The target, a nuclear transport factor 2 family protein from Actinomycetes: MTTTSATPTLVELSRKVAELSDRVRELTDRSEISTLVDAYFLSMDRRRFDSETVASLFTPDVTFDFPVGGSDLSDYAEAFGEVFGWYKFTHHVSGNHIVRLDGDRATLRWNAIMVHVHSDATVTARGLEPGARFDTGGVFEAEAVRTADGWRFRRLVLTDEVGWTNGTPPPAGPAL

The starting binder, a 112-residue nanobody: EVQLVESGGGLVQAGGSLRLSCVASGITISRSILAWYRQPPGNERDWVATIFRSAPSVADSVKGRFTVSRDNAKNTLYLQMNSLEPEDTATYYCWDFKHRIWGQGTLVTVSS

Predicted structure:
């Protein structure tokens, strides 16, 4: 018989504690993963490609599938330092985070709006107006895993969902 | 083996049209930012058009006349050039920002 008695058993209290612990873990995980997304975007705007920052964001075996840049960590600082070196500054904005938790693993997606203001060198070389931009938008998908030191990305993808660009693209590679 | 191969260039009279193709092999272009550039005789390469996913962008000098598109099933990038002018004479190159490779180019000559 189920009652509303104020005298729960030790078994009933243990069950409630377990349920509350699971709920707190889920809420905490969702918050940490959303923060990880925004920390990642902030790291790009701040040009933080050093090993300490990398270790705070990614597992050692992380992979990237983006329209520019490298595919793993083997040359991360050089590859992404070069990409962000094309611009005077950038502004990466995330929104619409949707996180699917599965224990110590998560899949997630977010919308991104990414503003890139061309360097003065590019403006001059291409005859652009000062303040010229290359803006992009799209949808990221990612996989994250819980590590001893917190959540880390293991895979990041700019998906085939609707994407867009506006403005003059960054410099192409060297002449043939 | 990764490469981009442009084709469709040739001699055309002013006011005419051409459609350029850039076929990729060894890579999948659907996930890249792709662009067309052109190099007029004796000049540097100039940006012509860019496409990322379904959102094309073209240089002001060719807006309304040139259209960039792609066919992911054929792994091919296109440039439709209409109302061609002698100043459009150039070698046209495709560029893949992800893989940082150029094609070998296709020559377009527009006669008056």
């Amino acid at each position: 018989m189920t009652t509303t008695s104020a005298t729960p058993t030790l078994v009933e209290l243990s069950r409630k504690v377990a349920e509350l612990s699971d709920r707190v873990r889920e809420l905490t995980d969702r918050s940490e993963i959303s923060t990880l997304v925004d920390a990642y975007f902030l790291s790009m705007d701040r040009r933080r490609f050093d090993s300490e920052t990398v270790a705070s964001l990614f597992t050692p075996d992380v992979t990237f599938d983006f329209p520019v840049g490298g595919s793993d960590l083997s040359d991360y600082a050089e590859a992404f330092g070069e990409v962000f070196g094309w611009y005077k500054f950038t502004h990466h904005v995330s929104g619409n985070h949707i996180v699917r938790l599965d224990g110590d693993r998560a899949t997630l997606r977010w919308n991104a709006i990414m503003v890139h203001v061309h360097s003065d060198a590019t403006v001059t070389a291409r005859g652009l107006e000062p303040g010229a931009r290359f803006d992009t938008g799209g949808v990221f998908e990612a996989e994250a895993v819980r590590t001893a030191d917190g959540w880390r990305f293991r895979r990041l993808v700019l998906t085939d969902e609707v994407g867009w660009t506006n403005g003059t693209p960054p410099p192409a590679g060297p002449a043939l | 083996e990764v490469q981009l191969v442009e084709s469709g260039g040739g001699l055309v009279q002013a006011g005419g049209s051409l459609r350029l193709s850039c076929v990729a092999s060894g890579i999948t272009i659907s996930r890249s930012i792709l662009a067309w550039y052109r190099q007029p005789p004796g000049n540097e390469r100039d940006w012509v058009a860019t496409i990322f996913r379904s959102a094309p962008s073209v240089a002001d000098s060719v807006k309304g006349r040139f259209t960039v598109s792609r066919d992911n099933a054929k792994n091919t990038l296109y440039l439709q050039m209409n109302s061609l002018e002698p100043e459009d004479t150039a070698t046209y190159y495709c560029w893949d920002f992800k893989h940082r490779i150029w094609g070998q180019g296709t020559l377009v000559t527009v006669s008056s």

The site spans the target's Asp65–Gly70 segment, a helix carrying Glu82 and Trp86, a patch around Phe134 and Asp160, and a proline-rich tail. The nanobody's Arg31, Lys98 and Arg100 pair with acidic side chains, while its framework rests against the tail. Residues are numbered sequentially along each chain, without an antibody scheme. Every structure and outcome here is computed rather than measured. Each variant is built on the best design so far, called the template.

## Variant 1: S57N+F97M

S57N+F97M is computed to leave binding about the same. In CDR3, Met97 trades phenylalanine's contact with target Ala172 for packing against Val68, Trp86, Phe134 and Pro170. In CDR2, Asn57 only grazes the target, where serine had no stable contact. The wider packing brings no evident net gain, and neither edit is kept.

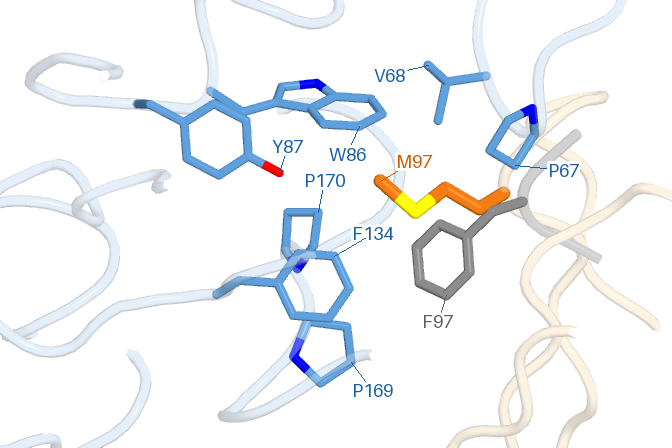
F97M near target Val68, Trp86 and Phe134, with the old side chain gray, the new one orange and target residues blue. Each close-up shows one of several predicted models, with close polar atoms joined by dashes; only those that persist from model to model count as bonds in the text.

## Variant 2: S57D+F97H

With S57D+F97H, predicted affinity goes up. The previously idle position 57 now forms a salt bridge with target Arg126 and rests on Pro169. His97 keeps the contact with target Ala172, adds Val68 and Trp86, and hydrogen-bonds to Glu82 and the Gly69 backbone. Either edit's new polar contacts could explain the gain, and both enter the template.

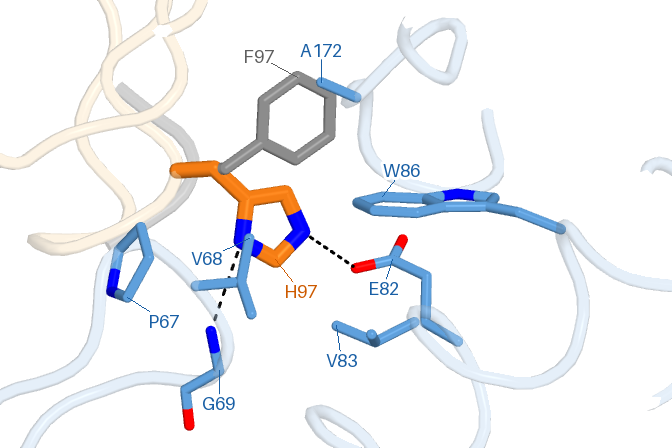
F97H among target Gly69, Glu82 and Trp86, with the old binder overlaid on the new pose.

## Variant 3: R31E+W95L+R100T

According to the structural model, R31E+W95L+R100T sharply decreases binding, and the nanobody cannot be placed reliably. Arg31 in CDR1 had paired with target Asp65 and Asp160, Arg100 with target Asp75 and Glu82, and Trp95 had held the tail. Putting glutamate beside aspartates is probably costly, though all three edits may contribute. The template stands.

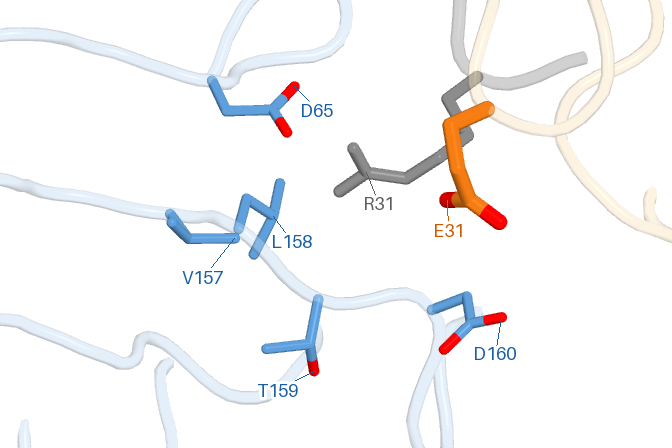
R31E beside target Asp65, Leu158 and Asp160.

## Variant 4: R53P+P56V+D57I

Relative to the template, R53P+P56V+D57I makes a far poorer predicted binder, with no dependable bound structure. Isoleucine cannot replace Asp57's salt bridge to target Arg126. Arg53 and Pro56 had only modest contacts, with target Gly163 and Pro169 respectively, but adding one proline and removing another may reshape CDR2. The edits are dropped.

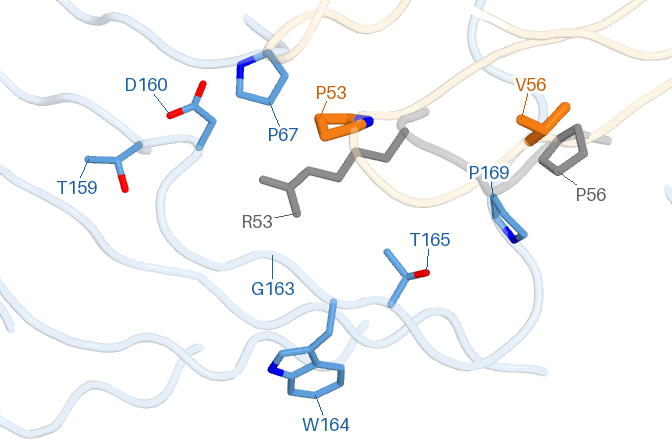
R53P+P56V near target Gly163, Thr165 and Pro169.

## Variant 5: S32T+F52P+R100K

The S32T+F52P+R100K variant is expected to bind far less tightly than the template and is discarded. Its placement is uncertain, so the clues lie in the old contacts. Proline removes the ring that lay against target Pro67, Phe134 and Thr165, and lysine may not span target Asp75 and Glu82 as arginine did. Ser32 had only brushed target Pro67.

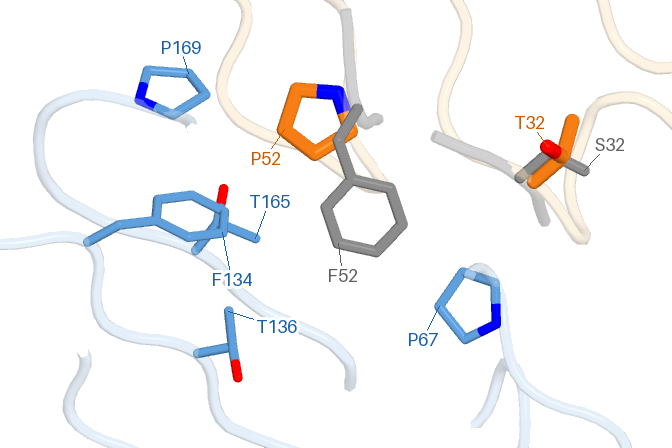
S32T+F52P near target Pro67, Phe134 and Thr165.

## Variant 6: T50I+K98S

The predicted verdict on T50I+K98S is worsened binding. Ile50 touches target Pro169 but lacks the hydroxyl that bonded to the backbone of Pro170 and Pro171. Ser98 hydrogen-bonds to the target's Pro67 backbone but gives up lysine's salt bridge to Asp65. Both polar losses plausibly matter, and the template stays.

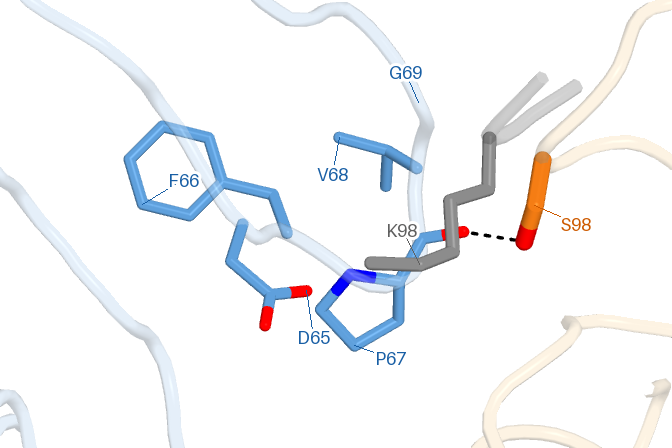
K98S beside target Asp65, Phe66 and Pro67.

## Variant 7: R53L

For R53L, computed binding is essentially unaltered. Arginine lay against target Gly163, whereas leucine just skims Thr165. This CDR2 position seems not to need its positive charge. The template keeps Arg53.

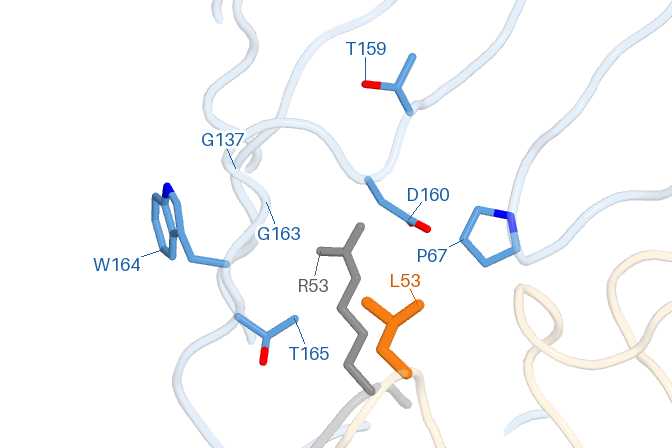
R53L near target Asp160, Gly163 and Thr165.

## Variant 8: I33L+F52G+D57P

Predicted affinity falls with I33L+F52G+D57P. Gly52 loses all of phenylalanine's packing, and Pro57 stays on target Pro169 without the salt bridge to Arg126. Leu33 preserves isoleucine's backbone hydrogen bond to target Pro67 and its contact with Val68, so the other two edits are likelier causes. None is kept.

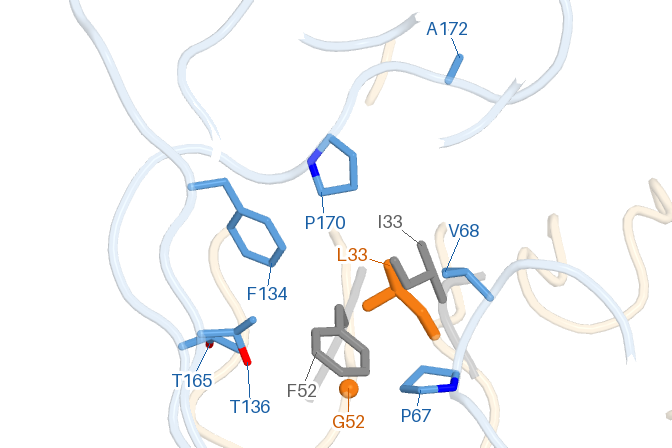
I33L+F52G near target Pro67, Val68 and Phe134.

## Variant 9: S32I+K98D

In the model, S32I+K98D greatly decreases binding and leaves no trustworthy pose. Lys98 had paired with target Asp65 and lain along Phe66 and Pro67, so aspartate would bring like charges together. Ile32 also adds bulk where serine lightly met target Pro67. Either could be damaging, and the template is unchanged.

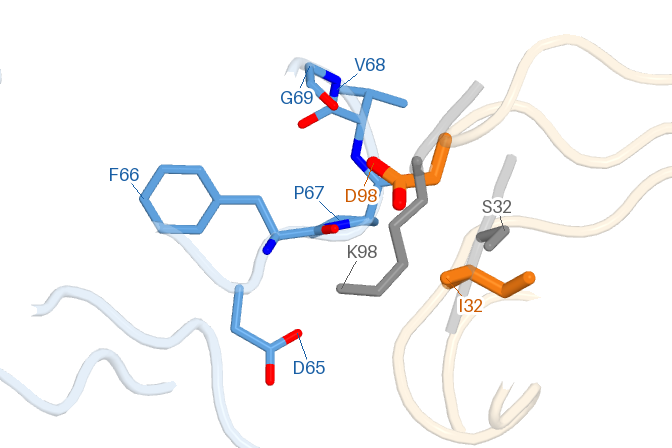
S32I+K98D beside target Asp65, Phe66 and Pro67.

## Variant 10: F52W+R100T

Compared with the template, F52W+R100T gives a poorer predicted binder and is set aside. Trp52 still covers target Pro67 and Phe134, exchanging Thr165 for Thr136. Thr100 makes no lasting contact, forfeiting the salt bridges to target Asp75 and Glu82. That loss is the more obvious explanation, although the larger ring at 52 may also cost something.

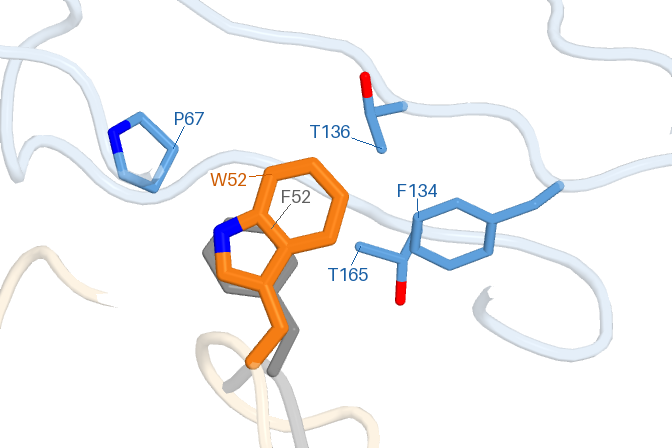
F52W against target Pro67, Phe134 and Thr136.

## Variant 11: S30R+I33L

The S30R+I33L variant is predicted to bind more tightly than the template. Ser30 had no stable partner, while the longer, positive Arg30 reaches target Asp160. Leu33 retains the backbone bond to target Pro67 and the packing against Val68. The new salt bridge is a plausible source of the gain, but its effect is not isolated. Both CDR1 edits are carried forward.

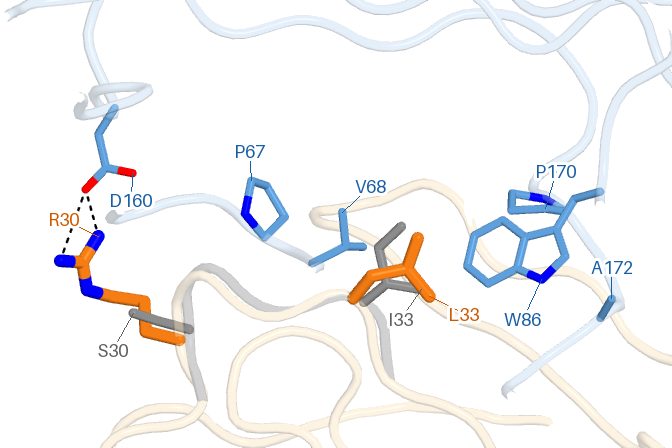
S30R+I33L near target Pro67, Val68 and Asp160.

## Variant 12: P56T

For P56T, the modelled verdict is improved binding. Threonine, like proline before it, only grazes target Pro169, and some contacts elsewhere disappear, including binder Arg31's salt bridge to target Asp160. The contacts do not explain this gain. Thr56 joins the template.

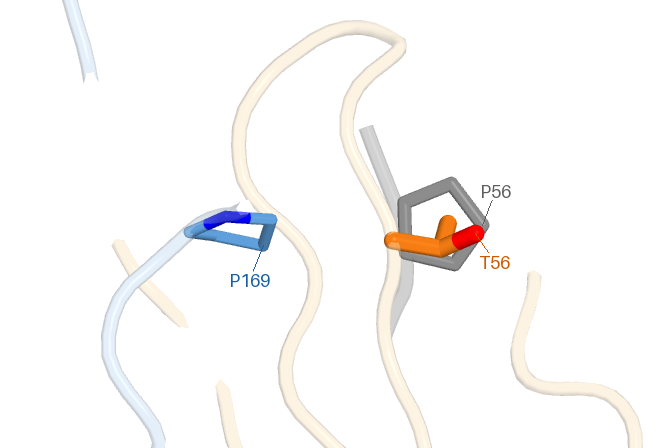
P56T beside target Pro169.

## Variant 13: R53Y+T56K+H97D

R53Y+T56K+H97D is computed to tighten binding. Asp97 keeps histidine's contacts with target Val68, Trp86 and Gly69, loses Ala172, and adds a side-chain hydrogen bond to the Gly69 backbone. Tyr53 leans on target Asp160, giving up arginine's bonds to the Gly137 and Trp164 backbones, while Lys56 remains peripheral. A firmer hold on target Gly69 may help, though the edits share the result. All three are adopted.

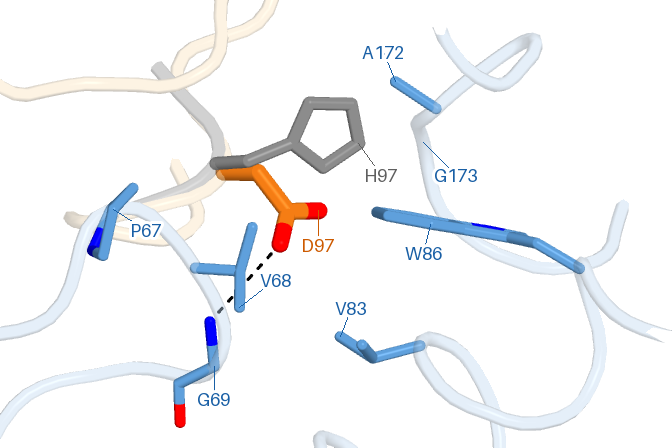
H97D among target Val68, Gly69 and Trp86.

## Variant 14: D97N

D97N sends predicted affinity down. Asparagine is nearly the same size and still meets target Trp86, but the Val68 contact and the hydrogen bonds to Gly69 vanish. Binder Leu33 also loses its backbone bond to target Pro67. A carboxylate is a stronger hydrogen-bond acceptor than an amide, which may help seat the loop. Asp97 stays.

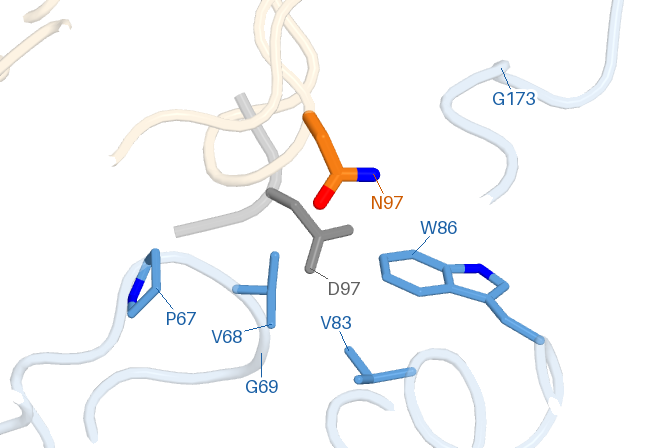
D97N near target Val68, Gly69 and Trp86.

## Variant 15: S32I

According to the model, S32I decreases binding severely. Both side chains make only glancing contact with target Pro67, but binder Lys98 now loses its packing and backbone bond there, and binder Arg100 leaves target Gly69. The bulky, branched residue may be displacing CDR3. This suggests that K98D need not be the sole cause in variant 9. Ser32 is retained.

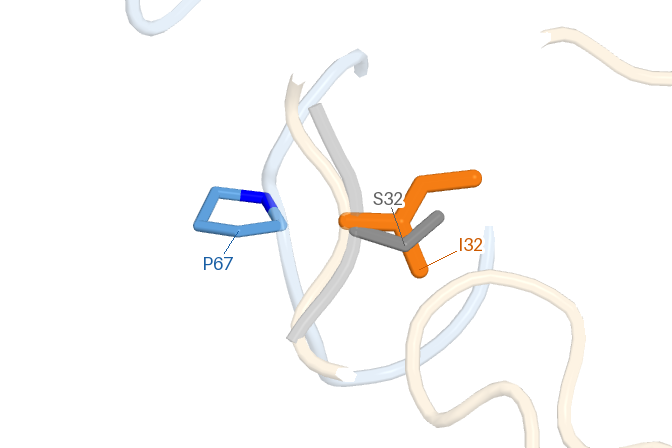
S32I beside target Pro67.

## Variant 16: Y53E

Relative to the template, Y53E makes a roughly equivalent predicted binder. Glutamate rests against target Thr165, where tyrosine lay on Asp160. As with R53L, a marked change in chemistry has little effect, suggesting a tolerant position. Tyr53 remains.

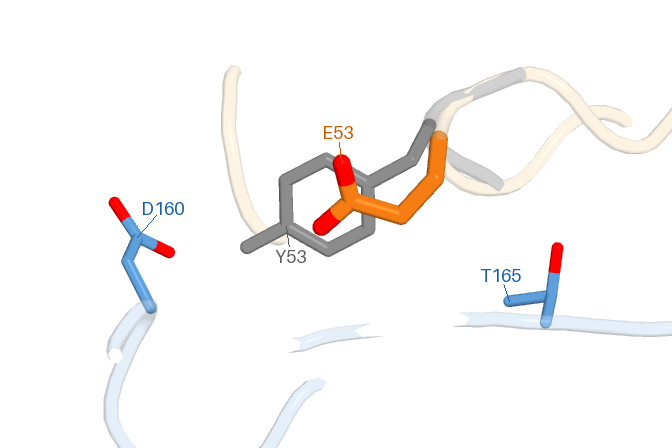
Y53E near target Asp160 and Thr165.

## What this target wants

The best design is variant 13, carrying S30R+I33L+R53Y+P56K+S57D+F97D. It is predicted to bind far better than the starting nanobody, with a confidently modelled interface.

Its sequence: EVQLVESGGGLVQAGGSLRLSCVASGITIRRSLLAWYRQPPGNERDWVATIFYSAKDVADSVKGRFTVSRDNAKNTLYLQMNSLEPEDTATYYCWDDKHRIWGQGTLVTVSS

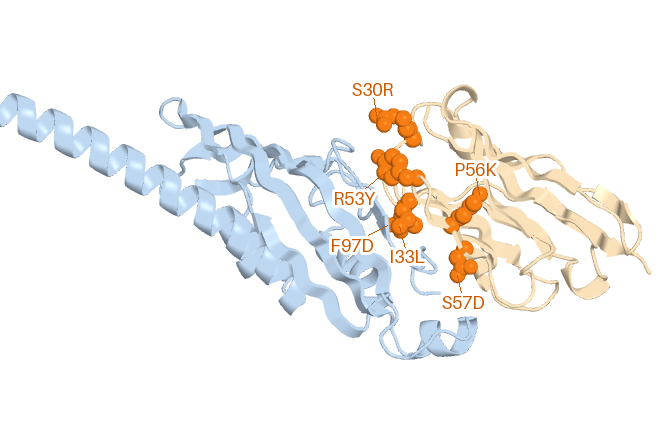
The final complex, with the target pale blue, the binder pale orange and side chains that differ from the start as orange spheres.

The predictions favor long, positive side chains facing the target's acids: binder Arg30 at Asp160, binder Arg31 and Lys98 at Asp65, and binder Arg100 at Asp75 and Glu82. The charges run the other way at binder position 57, where aspartate meets target Arg126.

They also favor a close fit to exposed backbone. The binder's Leu33, Asp97 and Lys98 hydrogen-bond along the target's Phe66–Gly70 loop, with aspartate preferred to asparagine at 97. Binder Phe52 supplies an aromatic face for target Pro67 and Phe134. The tail is held by the binder's Thr50 hydroxyl and its aromatic Tyr37, Trp47, Trp95 and Trp102.

Binder positions 53 and 56 appear to allow variety, although threonine is predicted to outperform proline at 56. The models disfavor isoleucine at 32, despite how little the original serine touches. They also disfavor combinations that shorten or reverse the basic residues at 31, 98 and 100, or strip the ring from 52, though the individual costs of those edits remain unresolved.